# Design review: a minibinder against a Strongyloidea ankyrin repeat protein

The target was an ankyrin repeat protein from Strongyloidea, and the sequence used may represent a single domain of it.

Target sequence: MEEAIAKAVEACQRGSLEALEAALQEGVVPNACDVDGCSLLHWAAINNRIPVVQRLLELGANPNVVGGLLVSSPLHWAARVGHVSSSALLIKAGAVCNVRDTQGYTPIHLAVQSNQPTLVAYLLEKFDYCKDITDNSGIELLLGDADVSLRNKQQETPLDIARNMRNQKLVGNI

The starting design was a 76-residue minibinder: MTEKEIRLKIVKELLKIILKIMALFANLVIEFKRKNPGDTSPEYKETMKTFRKIHKVLKGIYNYIVKKQTELLIVD

Folding the sequences together gives this model.
Amino acid sequence: MEEAIAKAVEACQRGSLEALEAALQEGVVPNACDVDGCSLLHWAAINNRIPVVQRLLELGANPNVVGGLLVSSPLHWAARVGHVSSSALLIKAGAVCNVRDTQGYTPIHLAVQSNQPTLVAYLLEKFDYCKDITDNSGIELLLGDADVSLRNKQQETPLDIARNMRNQKLVGNI
Amino acid sequence: MTEKEIRLKIVKELLKIILKIMALFANLVIEFKRKNPGDTSPEYKETMKTFRKIHKVLKGIYNYIVKKQTELLIVD
């Protein structure tokens, strides 16, 4: 079973539907996880393997499963890289936009930190309540840090990024 | 074991270490505030400023490790 799960993980990493189906035939369930608790969806999402993401979701894979040291969802993993397509599929299947990892980061926080403005804009337009995203980690509250908004290396908040994109290419034609 | 697998193991251990350091730092800040309730002295404020600087450094290290992990999780 461990070998079959490893093959399923590799199939999700590479985007091979054939290898995924073979692993499923060996008894791997759609919610299977690696030794670190990272699901097949995590691996497919971070690598933007759209047919594999779609197939896993069709088979009932949980888009809100959390895993790894950071207790992250597949949407967090897609957000680290800025994968709009995988994020959209996960959200359509019920992925929670404002889920927080162990550091208090939501997927939008990770998209901002990774300088992924297209994904930030997408998430803000899909989820109006995400516009109030702040870094709510316990330590920043203890320190009395007045700026609880997440800023990227250019000192931009998620709202700053969305506004800048409206000034450039936000007029609905992308 | 491949070079990528070795690097992933190293990054995973580094992530464990920084998470432990950040948790210990948080406990230090909690204990300091607990011992100095309602303190507004210049010395207290200077100590809190130092804690904010340390936290920024720790956060920077954390973000760097996560960036490296992300690069290794991607298959091209």

The site spanned helices and loops of the target. At one end lay an aromatic and aliphatic patch around Trp43, Ile46 and Trp77. The loop residues Leu69, Leu70 and Gln103 occupied the middle, and Ile139, Leu142 and Leu143 formed a hydrophobic surface at the other end, beside Asp135 and Glu140. The binder met this site with two helices and a C-terminal loop.

All structures and outcomes here were computed, not measured. Each trial made one substitution in the working design, meaning the best binder found up to that point.

## 1. Gln69Val

Gln69, on the binder's second helix, formed a hydrogen bond with target Arg80. The predicted outcome of Gln69Val was a less stable complex, and the substitution was dropped. The variant could not be placed reliably on the target. Valine has no side-chain group for that hydrogen bond and is less suited to a helix, either of which may have mattered.

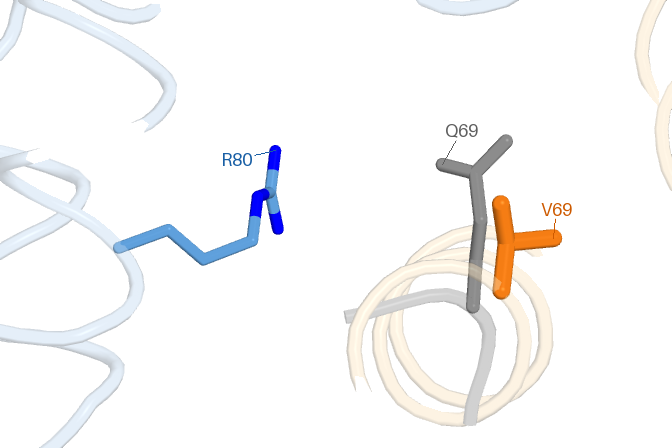
Gln69Val near target Arg80, with the old side chain in gray, the new one in orange and the target residue in blue. Throughout, dashed lines are the polar contacts of just the one model drawn; some don't hold up in repeat predictions, and the text doesn't count them.

## 2. Asn63Leu

Asn63, also on the binder's second helix, only grazed target Gln113. The computed effect of Asn63Leu on binding was favorable, and the variant became the working design. Leu63 packed against Gln113, probably because its larger, nonpolar side chain could rest on the glutamine's methylene groups. Leucine's stronger preference for helices may also have helped.

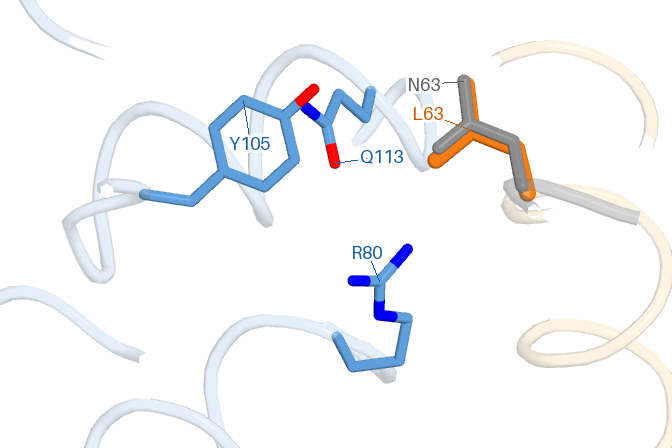
Asn63Leu with target Arg80, Tyr105 and Gln113.

## 3. Leu73Val

Leu73, at the end of the binder's second helix, lay against target Trp43, Ile46 and Trp77, while its backbone hydrogen-bonded to target Asn47. In the model, Leu73Val rendered the binder far less sticky toward the target, so leucine stayed. No dependable bound structure emerged. The shorter, beta-branched valine probably could not reach far enough to cover the hydrophobic patch.

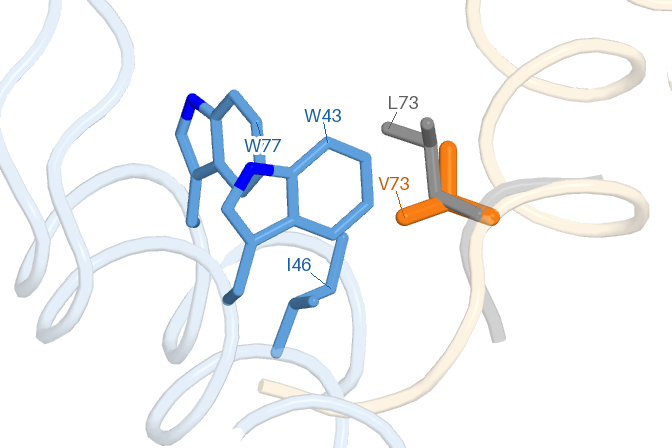
Leu73Val, laid onto the earlier design's pose, with target Trp43, Ile46 and Trp77.

## 4. Leu19Phe

Leu19, on the binder's first helix, contacted target Leu70 and Gln103. With Leu19Phe, binding was predicted to be much poorer, and the substitution was discarded. The variant's position on the target was uncertain. Since both side chains are hydrophobic, shape was the likelier problem: a rigid ring may not have fitted against these loops.

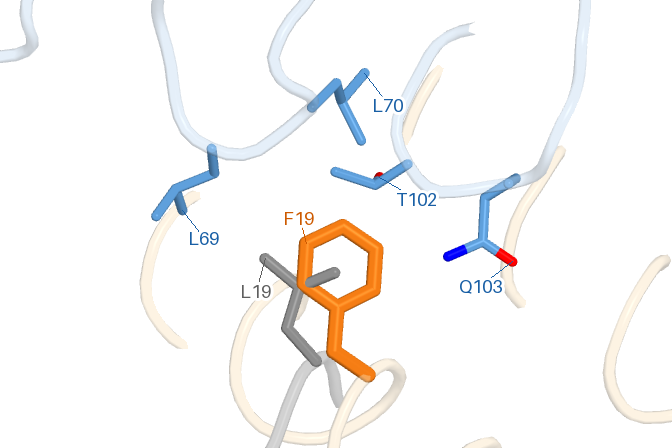
Leu19Phe with target Leu69, Leu70, Thr102 and Gln103.

## 5. Lys12Gln

Lys12, on the binder's first helix, made a salt bridge with target Asp36. Relative to the working design, Lys12Gln was predicted to strongly disfavor complex formation, and lysine was retained. The modelling did not settle on a trustworthy arrangement. A neutral glutamine cannot form a salt bridge, which suggested that the charge pair helped hold this helix in place.

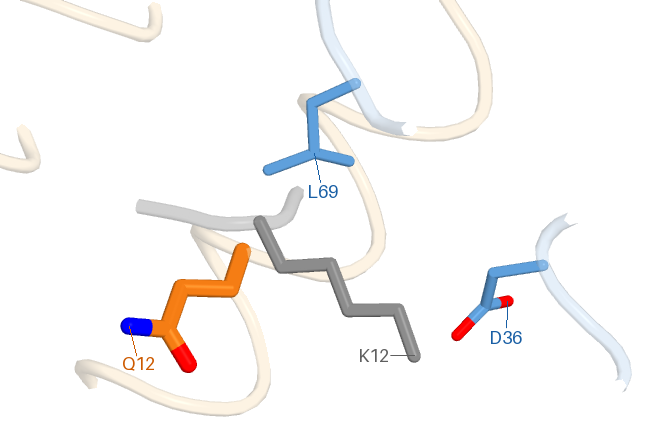
Lys12Gln with target Asp36 and Leu69.

## 6. Phe25His

Phe25, on the binder's first helix, rested on target Ile139. Phe25His left the modelled stability of the complex about unchanged and was not carried forward.

His25 made no persistent target contact. Elsewhere, binder Ala26 met Ile139, binder His55 exchanged its packing on Ile139 for a hydrogen bond to target Glu140, and binder Phe51 lost contact with target Leu143. These gains and losses may have roughly cancelled.

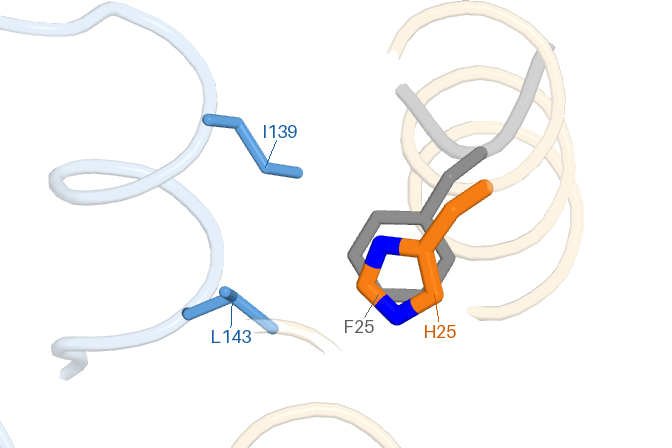
Phe25His with target Ile139 and Leu143.

## 7. Tyr62Lys

Tyr62, on the binder's second helix, packed against target Leu70 and Gln103. The predicted effect of Tyr62Lys on binding was severely detrimental, and the working design stood. The variant had no reliable placement from which to read contacts. A flexible, charged lysine was probably a poor replacement for a broad ring beside Leu70.

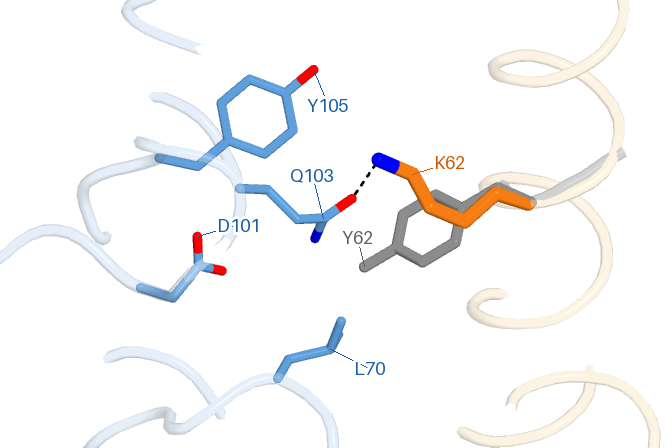
Tyr62Lys with target Leu70, Asp101, Gln103 and Tyr105.

## 8. Lys59His

Lys59, on the binder's second helix, formed a salt bridge with target Glu140. As modelled, Lys59His made the binder much less sticky toward the target, and it was rejected. How this variant would sit remained unresolved. Histidine is shorter than lysine and mostly uncharged at neutral pH, so it probably lacked both the reach and the charge for this acidic region.

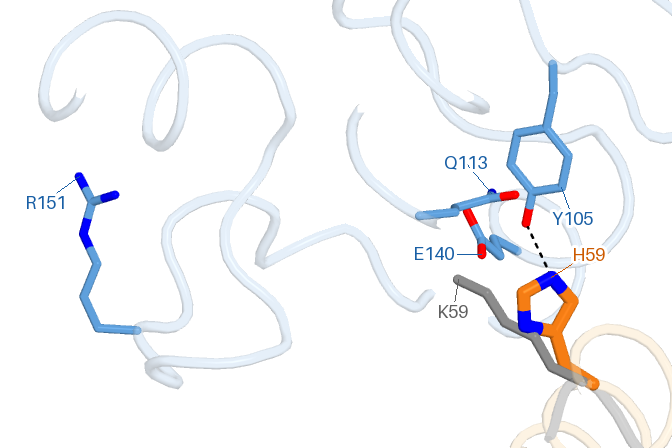
Lys59His with target Tyr105, Gln113, Glu140 and Arg151.

## 9. Tyr62Phe

Tyr62Phe removed only the hydroxyl from the binder ring that lay on target Leu70 and Gln103. With this substitution, binding was expected to be far poorer, so tyrosine remained.

No convincing complex was obtained. Together with Tyr62Lys, the result suggested that neither a polar tip nor a ring alone was enough. The hydroxyl may have served a polar role, but the packing contacts seen for Tyr62 did not explain its importance.

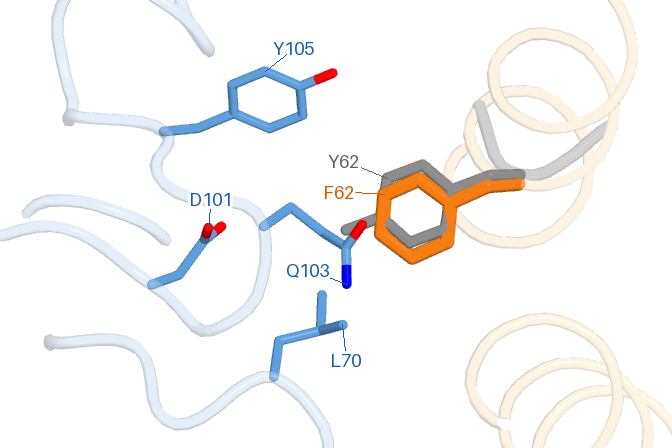
Tyr62Phe, laid onto the earlier design's pose, with target Leu70, Asp101, Gln103 and Tyr105.

## 10. Met48Gln

Met48, early in the binder's second helix, leaned on target Leu143. Compared with the working design, Met48Gln seemed to leave predicted complex formation unaffected, and it was not adopted. Gln48 gave up that packing and merely brushed target Ala146. The methionine may have been dispensable because other binder residues also covered Leu143.

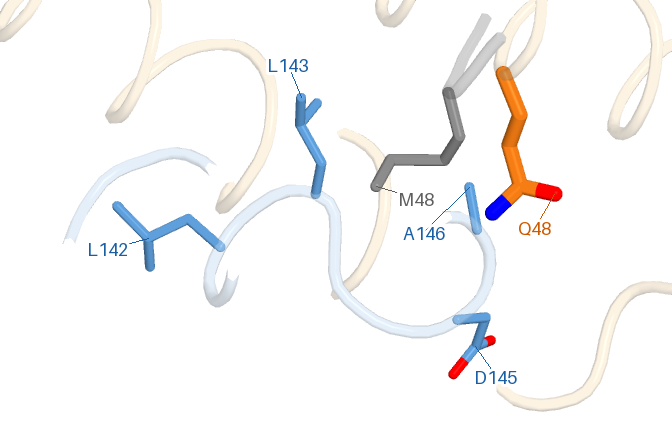
Met48Gln with target Leu142, Leu143, Asp145 and Ala146.

## 11. Leu73Phe

Leu73Phe placed an aromatic ring where the binder's leucine met target Trp43, Ile46 and Trp77. The computed outcome was a much more stable complex, and the variant became the working design.

Phe73 touched the same residues and kept the backbone hydrogen bond to target Asn47. Binder Ile74 gained contact with Ile46, while binder Thr70 lost contact with target Arg80. The ring probably filled the tryptophan-lined patch more completely, consistent with the large loss predicted for the smaller valine.

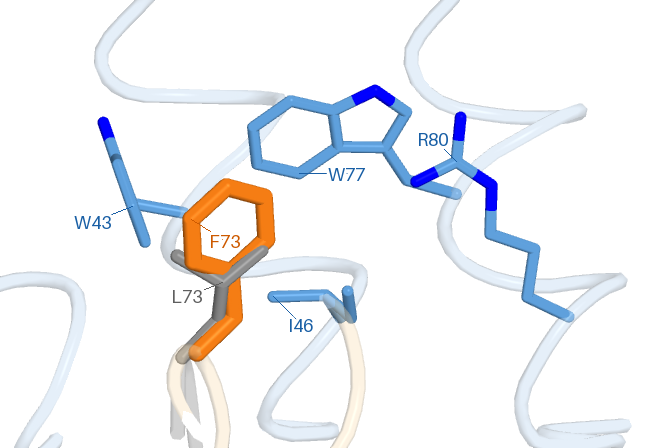
Leu73Phe with target Trp43, Ile46, Trp77 and Arg80.

## 12. Val75Gln

Val75, in the binder's C-terminal loop, nestled against target Gln13 and Arg14, and its backbone hydrogen-bonded to target Asn47 and Arg49. The modelled effect of Val75Gln on binding was highly detrimental, and valine was kept. The variant's binding geometry was uncertain. Glutamine could in principle make the same backbone bonds, so valine may have mattered by packing compactly and favoring an extended backbone that presented them.

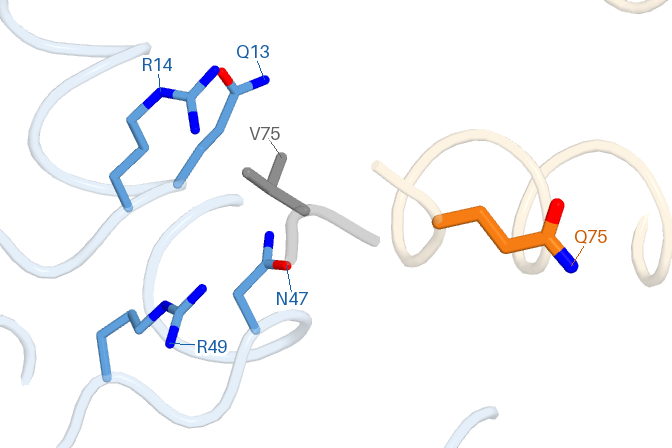
Val75Gln, laid onto the earlier design's pose, with target Gln13, Arg14, Asn47 and Arg49.

## 13. Glu71Ser

Glu71, on the binder's second helix, had no lasting contact with the target. In the prediction, Glu71Ser left the binder about as sticky as before, and it was not taken up. Ser71 likewise found no steady partner, which probably explained the indifference. Binder Thr70 regained contact with target Arg80, and binder Leu15 lost contact with target Leu70.

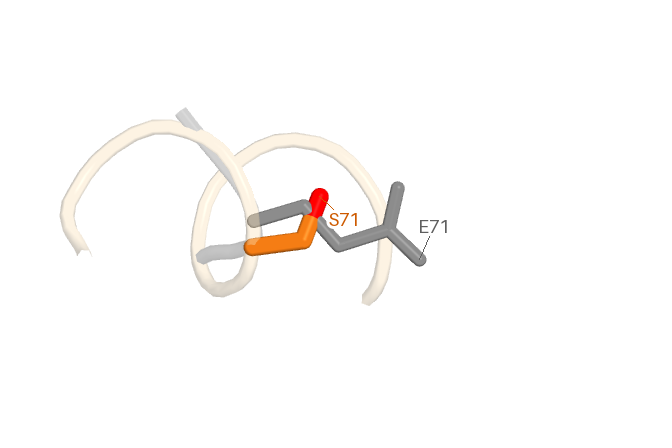
Glu71Ser, with no target residue close enough to be drawn.

## 14. Leu15Gln

Leu15, on the binder's first helix, sat against target Leu69 and Leu70. With Leu15Gln, the model indicated much poorer binding, and the substitution was set aside. No well-defined bound arrangement was found. A polar amide facing these leucines would probably have shed water without gaining hydrogen bonds in return.

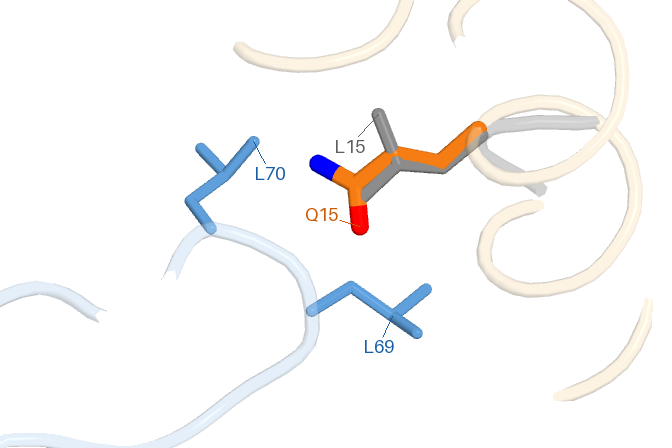
Leu15Gln with target Leu69 and Leu70.

## 15. Met48Ile

Met48Ile put a branched hydrophobic side chain where the binder's methionine contacted target Leu143. Relative to the working design, it appeared to leave computed complex formation about the same, so methionine stayed. Ile48 made only glancing contact with Leu143. As with glutamine, reduced packing had no evident cost, suggesting that this position contributed little.

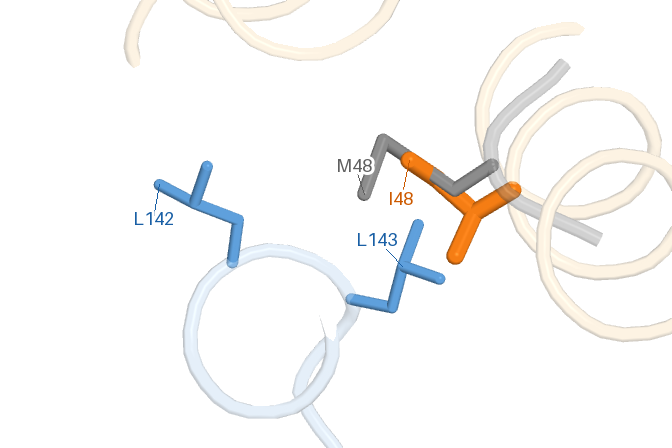
Met48Ile with target Leu142 and Leu143.

## 16. Phe73Trp

Phe73Trp enlarged the binder ring lying against target Trp43, Ile46 and Trp77. The predicted outcome was a complex of similar stability, and phenylalanine was retained.

Trp73 preserved that packing and the backbone bond to target Asn47. Binder Ala26 and Thr70 gained contact with target Ile139 and Arg80, respectively, while binder Leu15 lost target Leu70. The patch apparently had room for tryptophan, but phenylalanine may already have covered its useful surface.

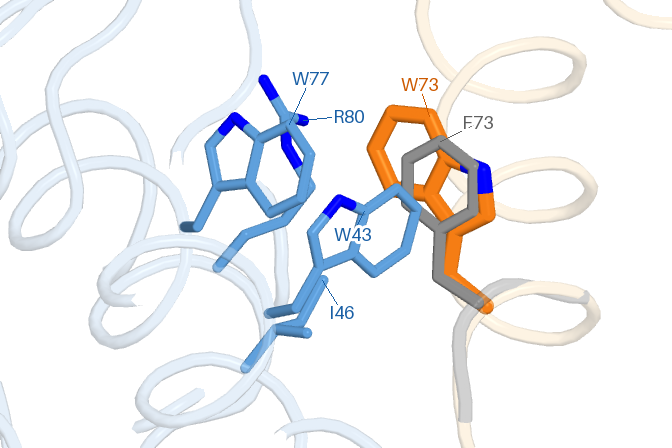
Phe73Trp with target Trp43, Ile46, Trp77 and Arg80.

## 17. Ala26Arg

Ala26, on the binder's first helix, scarcely reached target Ile139. The predicted effect of Ala26Arg on binding was favorable, and the variant became the working design. Arg26 packed against Ile139, while binder Leu15 lost contact with target Leu70. No salt bridge appeared for the arginine, so the gain plausibly came from the aliphatic part of its long side chain.

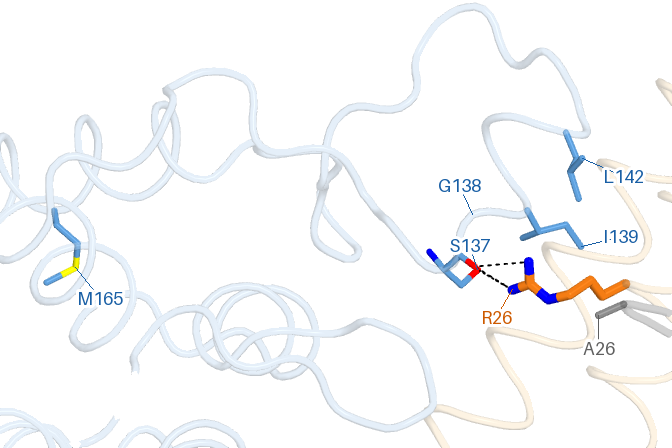
Ala26Arg with target Ser137, Gly138, Ile139, Leu142 and Met165.

## The final design

The best design carried Ala26Arg, Asn63Leu and Leu73Phe. It was predicted to bind far better than the starting design, and its interface was modelled with confidence.

Final sequence: MTEKEIRLKIVKELLKIILKIMALFRNLVIEFKRKNPGDTSPEYKETMKTFRKIHKVLKGIYLYIVKKQTELFIVD

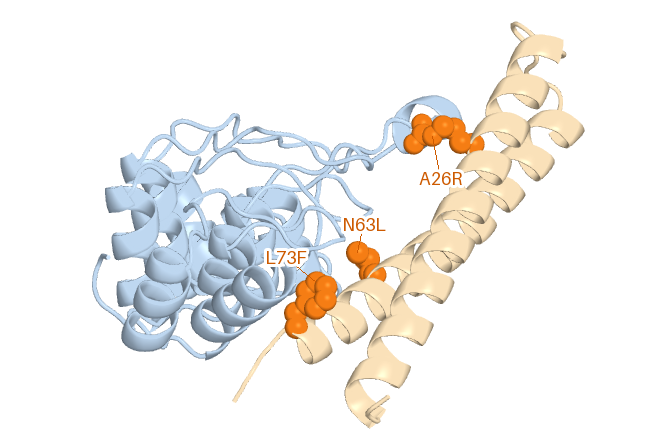
The whole final complex, with the target in pale blue, the binder in pale orange and the side chains that differ from the start as orange spheres.

## What the target wanted from a binder

The predictions favored an aromatic residue at binder position 73, against target Trp43, Ile46 and Trp77. Phenylalanine gave the largest gain, tryptophan was comparable, and valine fell far below leucine. Nearby, they favored binder Val75 over glutamine in the loop bonded to target Asn47 and Arg49, and binder Gln69 over valine.

At the target's Leu69, Leu70 and Gln103, the models preferred binder Leu15, Leu19 and Tyr62. They also favored lysines at binder positions 12 and 59, the first paired with target Asp36 and the second with target Asp135 and Glu140. The substitutions to avoid were glutamine at 12 or 15, phenylalanine at 19, histidine at 59, and lysine or phenylalanine at 62. None of those variants gave a reliable structure, so the reasons remained inferences.

Binder positions 25, 48 and 71 tolerated the substitutions tried, without benefit. Beyond position 73, predicted binding improved where a short side chain in marginal contact gave way to one able to pack: binder Leu63 against target Gln113, and binder Arg26 against target Ile139.